# Designing a minibinder for IP07030p

Target, IP07030p from the melanogaster subgroup: MDNDNMLDFTDLISCKDLPNITLHNIRPIYSIKVFMSEPKNSNVSIAELIKRQEVSAEQCRKALKVIKDRLLLKMAALQELKKYLLDLHSEIKKPGAGTRFVTNQEKVKLHFLDETEIREVELSDAVERCNIKLSSLYCEILALDSDMGSVAYLERVAQINKDFIMDWHKTQRQNKTSNIHCSGQGVKKTF

Starting binder: VTLEEAERELERLEKKFPRLFRNEEVREELVKRMRRYYYAGISSEEFDRMMDGLEAFFATFLR

The two are predicted to dock like this:
Amino acid sequence: MDNDNMLDFTDLISCKDLPNITLHNIRPIYSIKVFMSEPKNSNVSIAELIKRQEVSAEQCRKALKVIKDRLLLKMAALQELKKYLLDLHSEIKKPGAGTRFVTNQEKVKLHFLDETEIREVELSDAVERCNIKLSSLYCEILALDSDMGSVAYLERVAQINKDFIMDWHKTQRQNKTSNIHCSGQGVKKTF
Amino acid sequence: VTLEEAERELERLEKKFPRLFRNEEVREELVKRMRRYYYAGISSEEFDRMMDGLEAFFATFLR
Repeated sequence: MDNDNMLDFTDLISCKDLPNITLHNIRPIYSIKVFMSEPKNSNVSIAELIKRQEVSAEQCRKALKVIKDRLLLKMAALQELKKYLLDLHSEIKKPGAGTRFVTNQEKVKLHFLDETEIREVELSDAVERCNIKLSSLYCEILALDSDMGSVAYLERVAQINKDFIMDWHKTQRQNKTSNIHCSGQGVKKTF
Repeated sequence: VTLEEAERELERLEKKFPRLFRNEEVREELVKRMRRYYYAGISSEEFDRMMDGLEAFFATFLR
């Protein structure tokens, strides 16, 4: 295992504005015995170990909700901007208008769906501003999609770890019960 | 995941979605994403699942 040189998986998450959400660097449990012997786990109750995984999974679900909502907004903004660009080009090329000058005096109001600010810009600048915004939206959408995948992975790891700890604990209780009722004398070695 | 696996997958996605890759910032973000997966030590199985999800996302929303 290469634990000392691995990056914190939460550093892969670009989204930083997650108020009241703390994502934990939960790693898969590959060996329950190694996990239980680690100093941070060895003197901790089973209930607390399970709670730690459950809290991490809940934080991931909260983050996913926020990230999904932001992704949907950015995608809606992208679709609206694409429609606006088509309409803007159609207005410039309308039949019967002849060759039309784009002048500095023609102004349009730009409102990007994902922003609160309304900008009044000259028509000659509007297409460039929309293209810059379009490029920005593509990058934001990709970053949010990447974050969603990374947080979903952390949530699955926490859930699997929780199940692993629970199943191990149940097996230990069952083995103790079986050993007690089967014990008549000392332990005998059989093949 | 290896850097070679990540580079091969990036080339495959570029061939499938060429209009998306004309945006240089999109390419840069995807390269950064692949490097993050490599440094995090994500298994090839996990990488394949994430790439399948990304490809489905491209086909549905960004095509």

The structures and binding effects described here are model predictions, and experiments might show something different.

## The binder's third helix

What does E25->R/E29->K/R33->K do to the starting binder?

Prediction: This variant is expected to be a weaker binder. Two acidic side chains on helix 3 become basic, making the helix more positive. Neither the variant nor the starting binder can be placed reliably on the target, so contacts cannot explain the difference. The starting binder remains the parent sequence, on which further mutations are made.

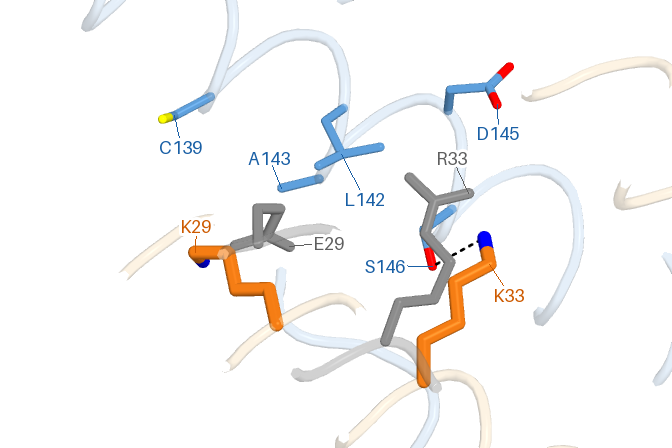
Binder mutations R33->K/E29->K are shown with target L142, A143, D145 and S146, with old side chains in gray, new ones in orange and target residues in blue. Here and below, any dashes link polar atoms that lie close in one sampled model; the text counts only contacts that most of the models share.

What if the only mutation is R33->Q?

Prediction: The mutation is predicted to be damaging. Glutamine removes a positive charge from helix 3 while keeping the ability to form hydrogen bonds, but the binder's position on the target stays uncertain.

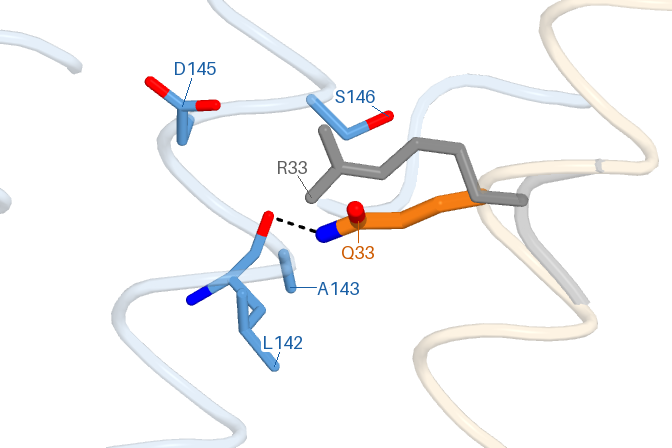
Binder mutation R33->Q is shown with target L142, A143, D145 and S146.

How does a hydrophobic side chain fare there, with R33->L?

Prediction: Predicted binding is reduced. Leucine generally suits a helix and offers a nonpolar surface, yet no dependable binding arrangement emerges to show what it would touch.

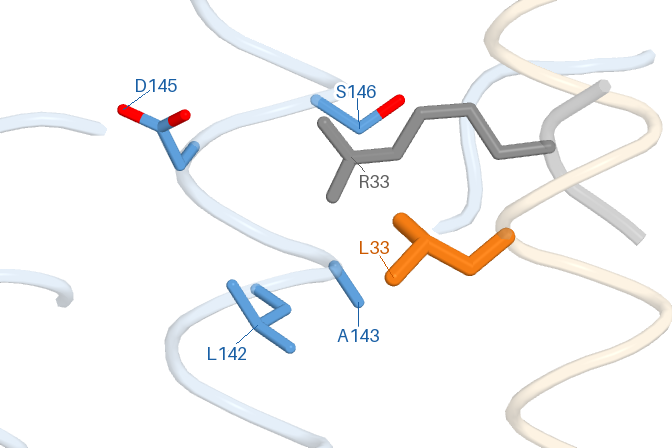
Binder mutation R33->L appears with target L142, A143, D145 and S146.

## Along binder helices 3 and 4

What comes of A40->V/E46->M/F57->N?

Prediction: A weaker binder is expected. Helix 3 gains a branched side chain, while helix 4 trades an acid for methionine and an aromatic ring for a small amide. The complex remains ill defined, and the loss cannot be assigned to any one mutation.

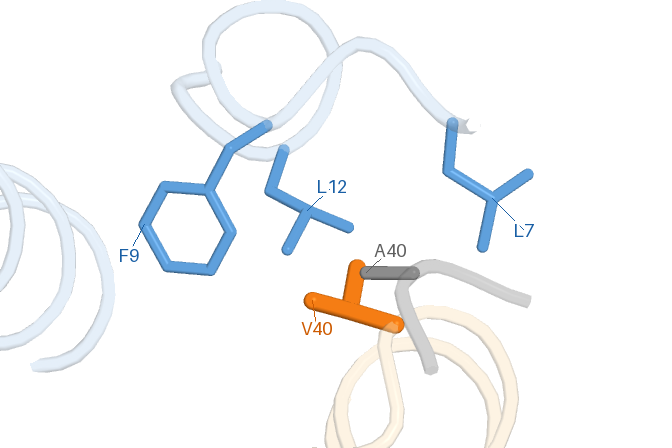
Binder mutation A40->V is shown with target L7, F9 and L12.

What about an aromatic ring on helix 3, through R33->F?

Prediction: This is predicted to be damaging. Like glutamine and leucine, phenylalanine alone fares worse than the original arginine. All three remove a positive charge, but without a trustworthy structure it is unclear whether that is the cause.

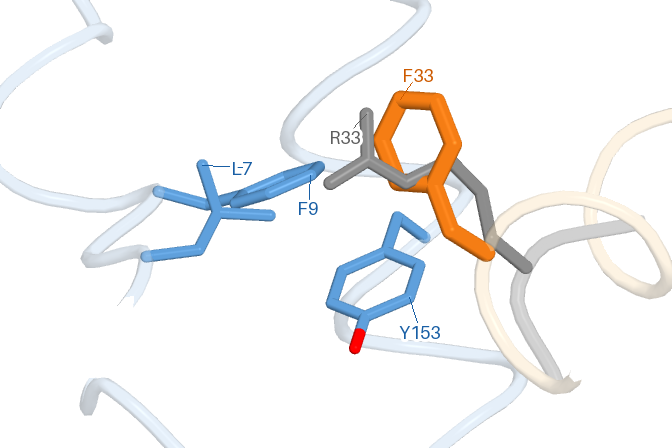
Binder mutation R33->F appears with target L7, F9 and Y153, with the old binder laid onto the new pose.

How does the parent sequence respond to L54->I?

Prediction: Predicted binding is reduced. Isoleucine is the same size as leucine but branches closer to the backbone, which may suit helix 4 less well. There are no reliable contacts against which to check that idea.

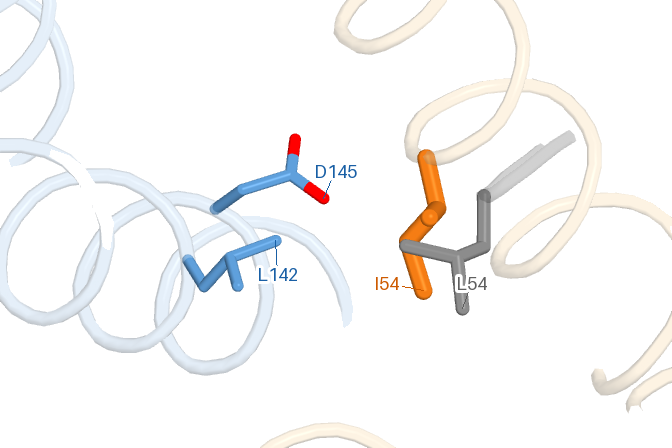
Binder mutation L54->I is shown with target L142 and D145.

What is the effect of G41->I/F57->R/F58->W?

Prediction: The variant is expected to be a weaker binder. The loop between helices 3 and 4 loses a flexible glycine, and helix 4 gains a charge and a larger ring. The binding site is still unresolved, so the cause stays open.

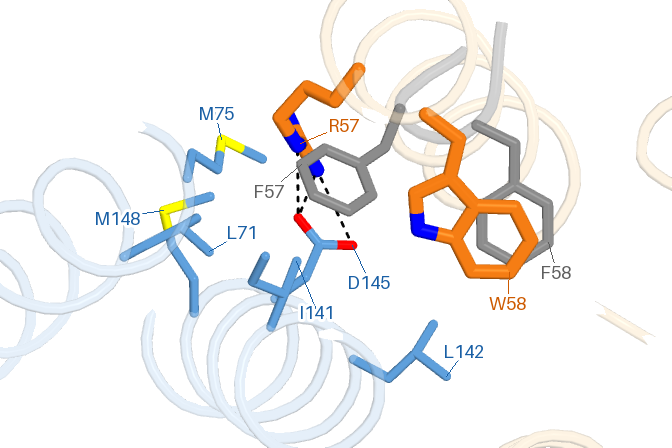
Binder mutations F57->R/F58->W appear with target M75, I141, L142 and D145.

What happens with E25->A/R36->E/F58->H?

Prediction: Together these mutations are predicted to be damaging. Helix 3 loses one charge and has another reversed, while a ring on helix 4 becomes more polar. No credible interface is available to explain the result, and the starting binder is still the parent sequence.

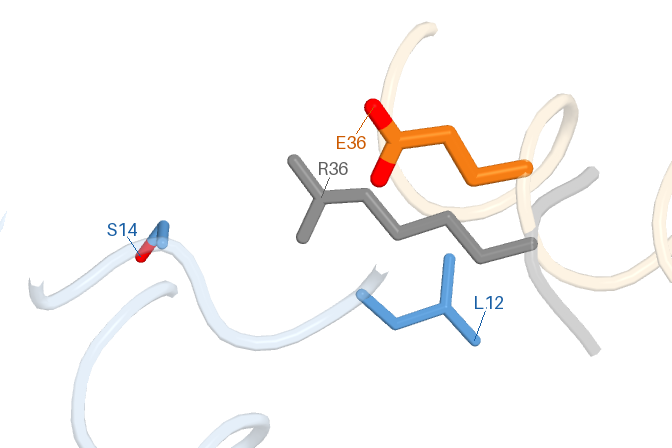
Binder mutation R36->E is shown with target L12 and S14.

How does E29->Q/R33->Q/A40->L fare?

Prediction: Predicted binding is improved, and this variant becomes the parent sequence. The binder, previously without a clear site, now lays helix 3 against the target. Binder Q29 rests on target L142 and A143, binder Q33 meets target S146, and binder L40 sits among target L12, S150 and Y153.

Leucine plausibly fills a partly hydrophobic patch that alanine is too short to reach, and a neutral residue at 29 may lie more easily on a nonpolar surface. No single mutation can take the credit. Since R33->Q alone is predicted to be damaging, it either depends on its companions or is outweighed by them.

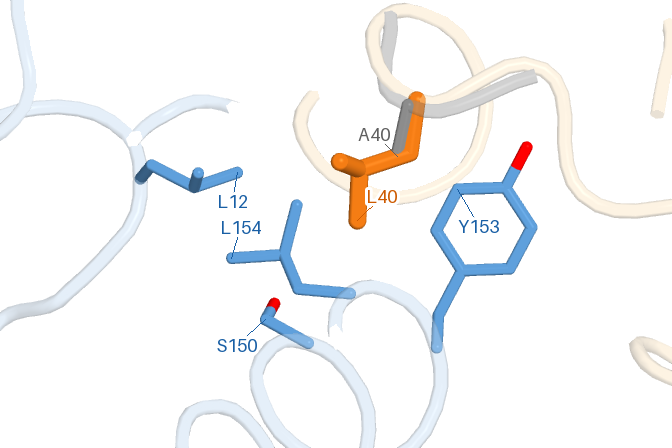
Binder mutation A40->L appears with target L12, S150, Y153 and L154, with the old binder laid onto the new pose.

What does F57->L do on helix 4 of this new parent sequence?

Prediction: It is predicted to be highly advantageous and is carried forward. Binder F57 lies against target M75 and I141, and leucine keeps those partners while also touching target D145. A smaller, more adaptable hydrophobic side chain may let the helix settle more snugly, though the modest change in contacts only partly explains so large a gain.

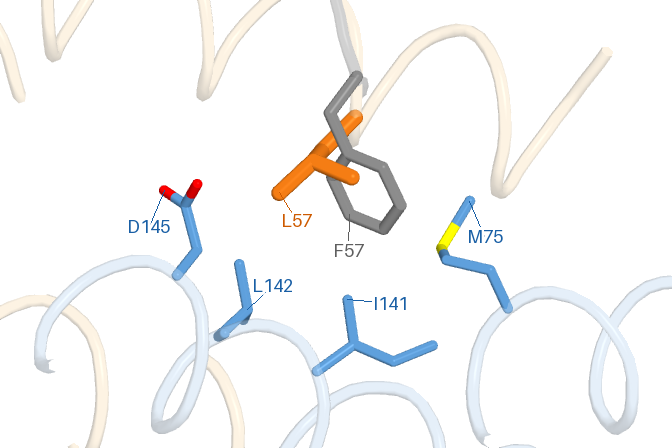
Binder mutation F57->L is shown with target M75, I141, L142 and D145.

What follows from L40->Y, at the end of helix 3?

Prediction: A weaker binder is expected, so leucine stays. In the parent sequence, binder L40 now contacts target F9, S150 and Y153. Tyrosine instead lies against target L7, F9, D11 and L12, and forms a hydrogen bond with D11. Elsewhere, binder Q29 loses target A143, and binder R36 loses its salt bridge to target D147. The larger ring seems to draw helix 3 away from the target helix bearing D147 and Y153, at a cost the new hydrogen bond does not repay.

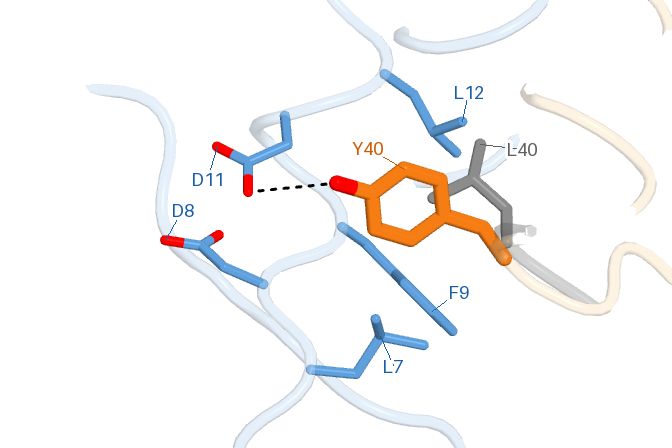
Binder mutation L40->Y appears with target L7, F9, D11 and L12, with the old binder laid onto the new pose.

What if a charge on helix 4 is reversed by E46->R?

Prediction: Predicted binding is sharply reduced. Binder E46 forms a salt bridge with target R156, whereas the variant has no well-defined position on the target. Arginine probably turns that attraction into repulsion.

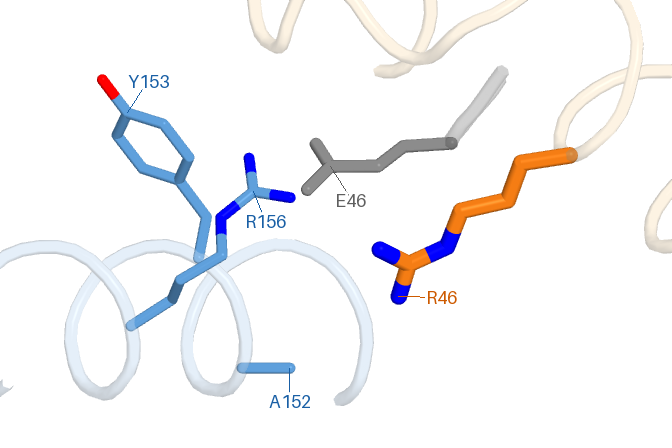
Binder mutation E46->R is shown with target A152, Y153 and R156.

## The binder's C-terminal end

How does T60->I affect the end of helix 4?

Prediction: The variant is expected to be a stronger binder and becomes the parent sequence. Both threonine and isoleucine touch target M75 and make a backbone hydrogen bond to target K82, while binder Y39 loses its contact with target L7 in the variant. The contacts alone do not explain the gain, but a fully nonpolar side chain may be a better neighbor for methionine.

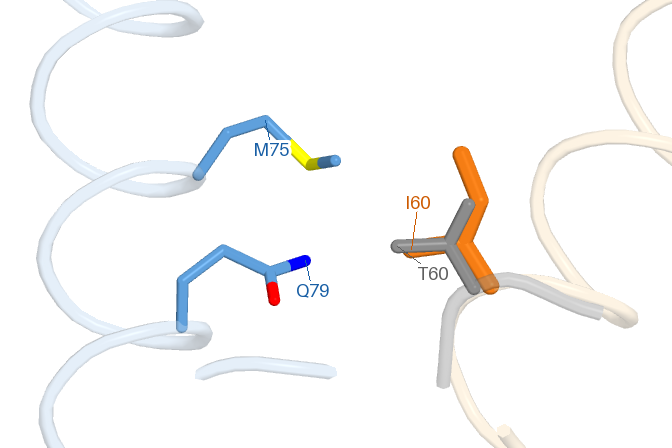
Binder mutation T60->I is shown with target M75 and Q79.

What about the next residue along, with F61->K?

Prediction: This mutation is predicted to be severely damaging. Binder F61 nestles among target L78, Y138, I141 and L142, and its backbone forms hydrogen bonds with target K82 and Y138. With lysine, the binder can no longer be placed with confidence. A charged, flexible chain is probably a poor substitute for a ring in this hydrophobic cluster.

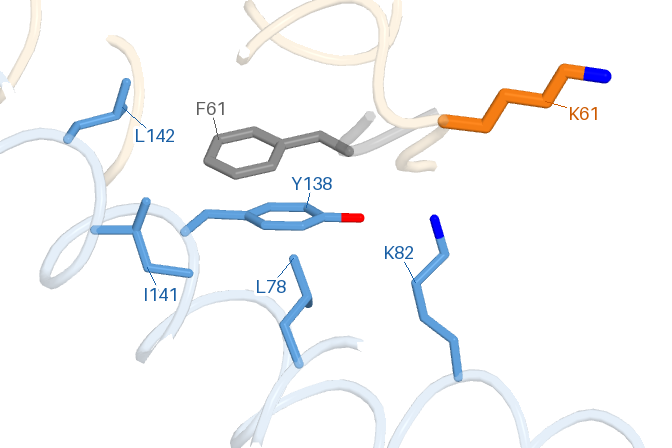
Binder mutation F61->K appears with target L78, K82, Y138, I141 and L142, with the variant laid onto the earlier design's pose.

What does F58->H do by itself on helix 4?

Prediction: A much weaker binder is expected. Binder F58 leans on target L142, and with histidine the whole binding arrangement becomes uncertain. The smaller, more polar ring may cover that leucine poorly. The loss is large for such a limited contact, so phenylalanine might also support the binder's own fold.

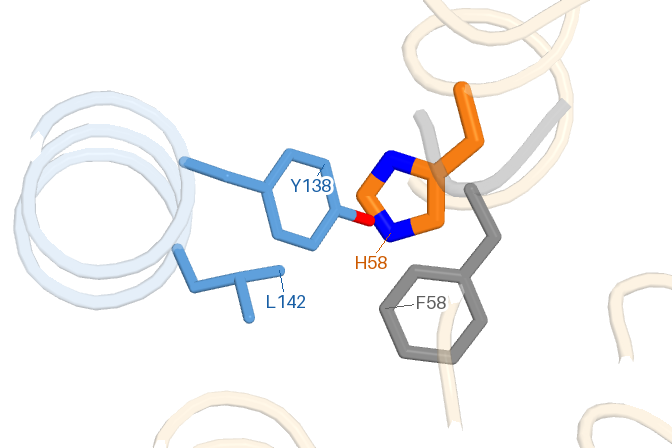
Binder mutation F58->H is shown with target Y138 and L142.

What happens at the binder's tail with R63->S?

Prediction: Predicted binding is essentially unchanged, and the parent sequence keeps R63. Arginine only grazes target K82, while serine forms hydrogen bonds to it through both backbone and side chain. Binder Q33, R36 and Y39 gain contacts with target L142, S14 and L7, respectively. However, binder Y39 loses its backbone hydrogen bond to target R27, and binder F58 parts from target L142. These gains and losses may roughly cancel.

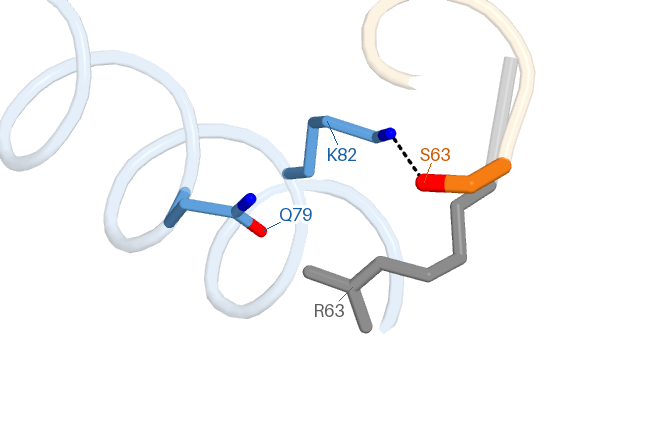
Binder mutation R63->S is shown with target Q79 and K82.

## Binder helix 3 and the adjoining loop

What is the effect of R36->Q/Y39->D/I42->M?

Prediction: Predicted binding is greatly reduced. In the parent sequence, binder R36 forms a salt bridge with target D147, makes hydrogen bonds to target S14 and the D11 backbone, and lies along target L12 and I13. Glutamine still touches target L12 and forms hydrogen bonds to its backbone and to target S146, but it cannot supply the salt bridge.

Binder Y39 gives up its contact with target F9, its hydrogen bond to target N25 and its backbone hydrogen bond to target R27, leaving aspartate touching only target L7. In the loop, binder M42 rests on target Y153 as isoleucine does. Farther away, binder F61 loses its backbone hydrogen bond to target Y138. The losses at 36 and 39 seem the likeliest cause, although neither mutation is tested alone.

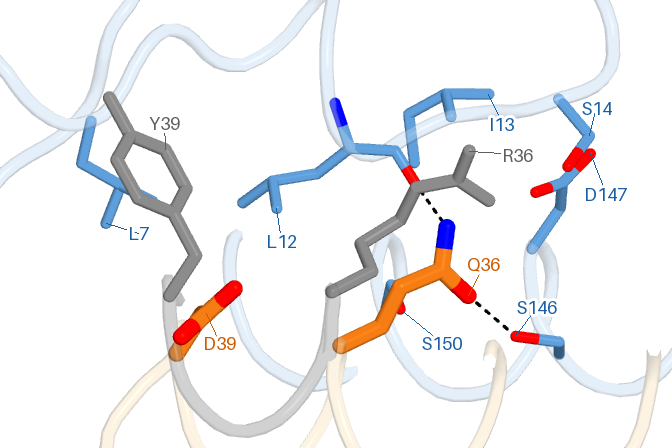
Binder mutations R36->Q/Y39->D appear with target L7, L12, I13, S14, S146 and D147.

## The whole interface

The best design carries E29->Q/R33->Q/A40->L/F57->L/T60->I. It has a confidently modelled interface and is expected to be a far stronger binder than the starting sequence.

Best design: VTLEEAERELERLEKKFPRLFRNEEVREQLVKQMRRYYYLGISSEEFDRMMDGLEALFAIFLR

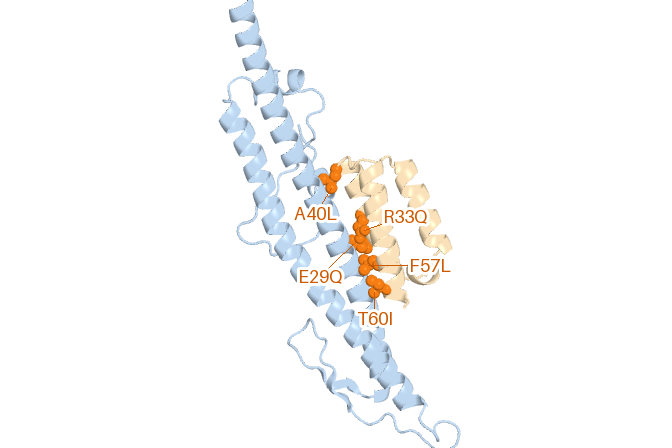
The whole final complex is shown with the target in pale blue, the binder in pale orange and the side chains that differ from the start as orange spheres.

The predictions favor a hydrophobic face on binder helix 4, with L57, F58, I60 and F61 covering target M75, L78, Y138, I141 and L142. Leucine is preferred to phenylalanine at 57, and isoleucine to threonine at 60. On binder helix 3, they favor Q29, Q33 and L40 as a set, with the glutamines along target L142, A143 and S146 and the leucine against target L12, S150 and L154.

They also favor complementary charges, most clearly an acid at binder position 46 facing target R156. Binder R36, paired with target D147, and binder Y39, beside target F9 and N25, appear worth keeping, though that evidence comes from combined mutations. The binder's tail tolerates either arginine or serine at 63.

The changes to avoid in the binder, according to the predictions, are a positive charge at 46, a bulky tyrosine at 40, and polar or charged replacements for the phenylalanines at 58 and 61.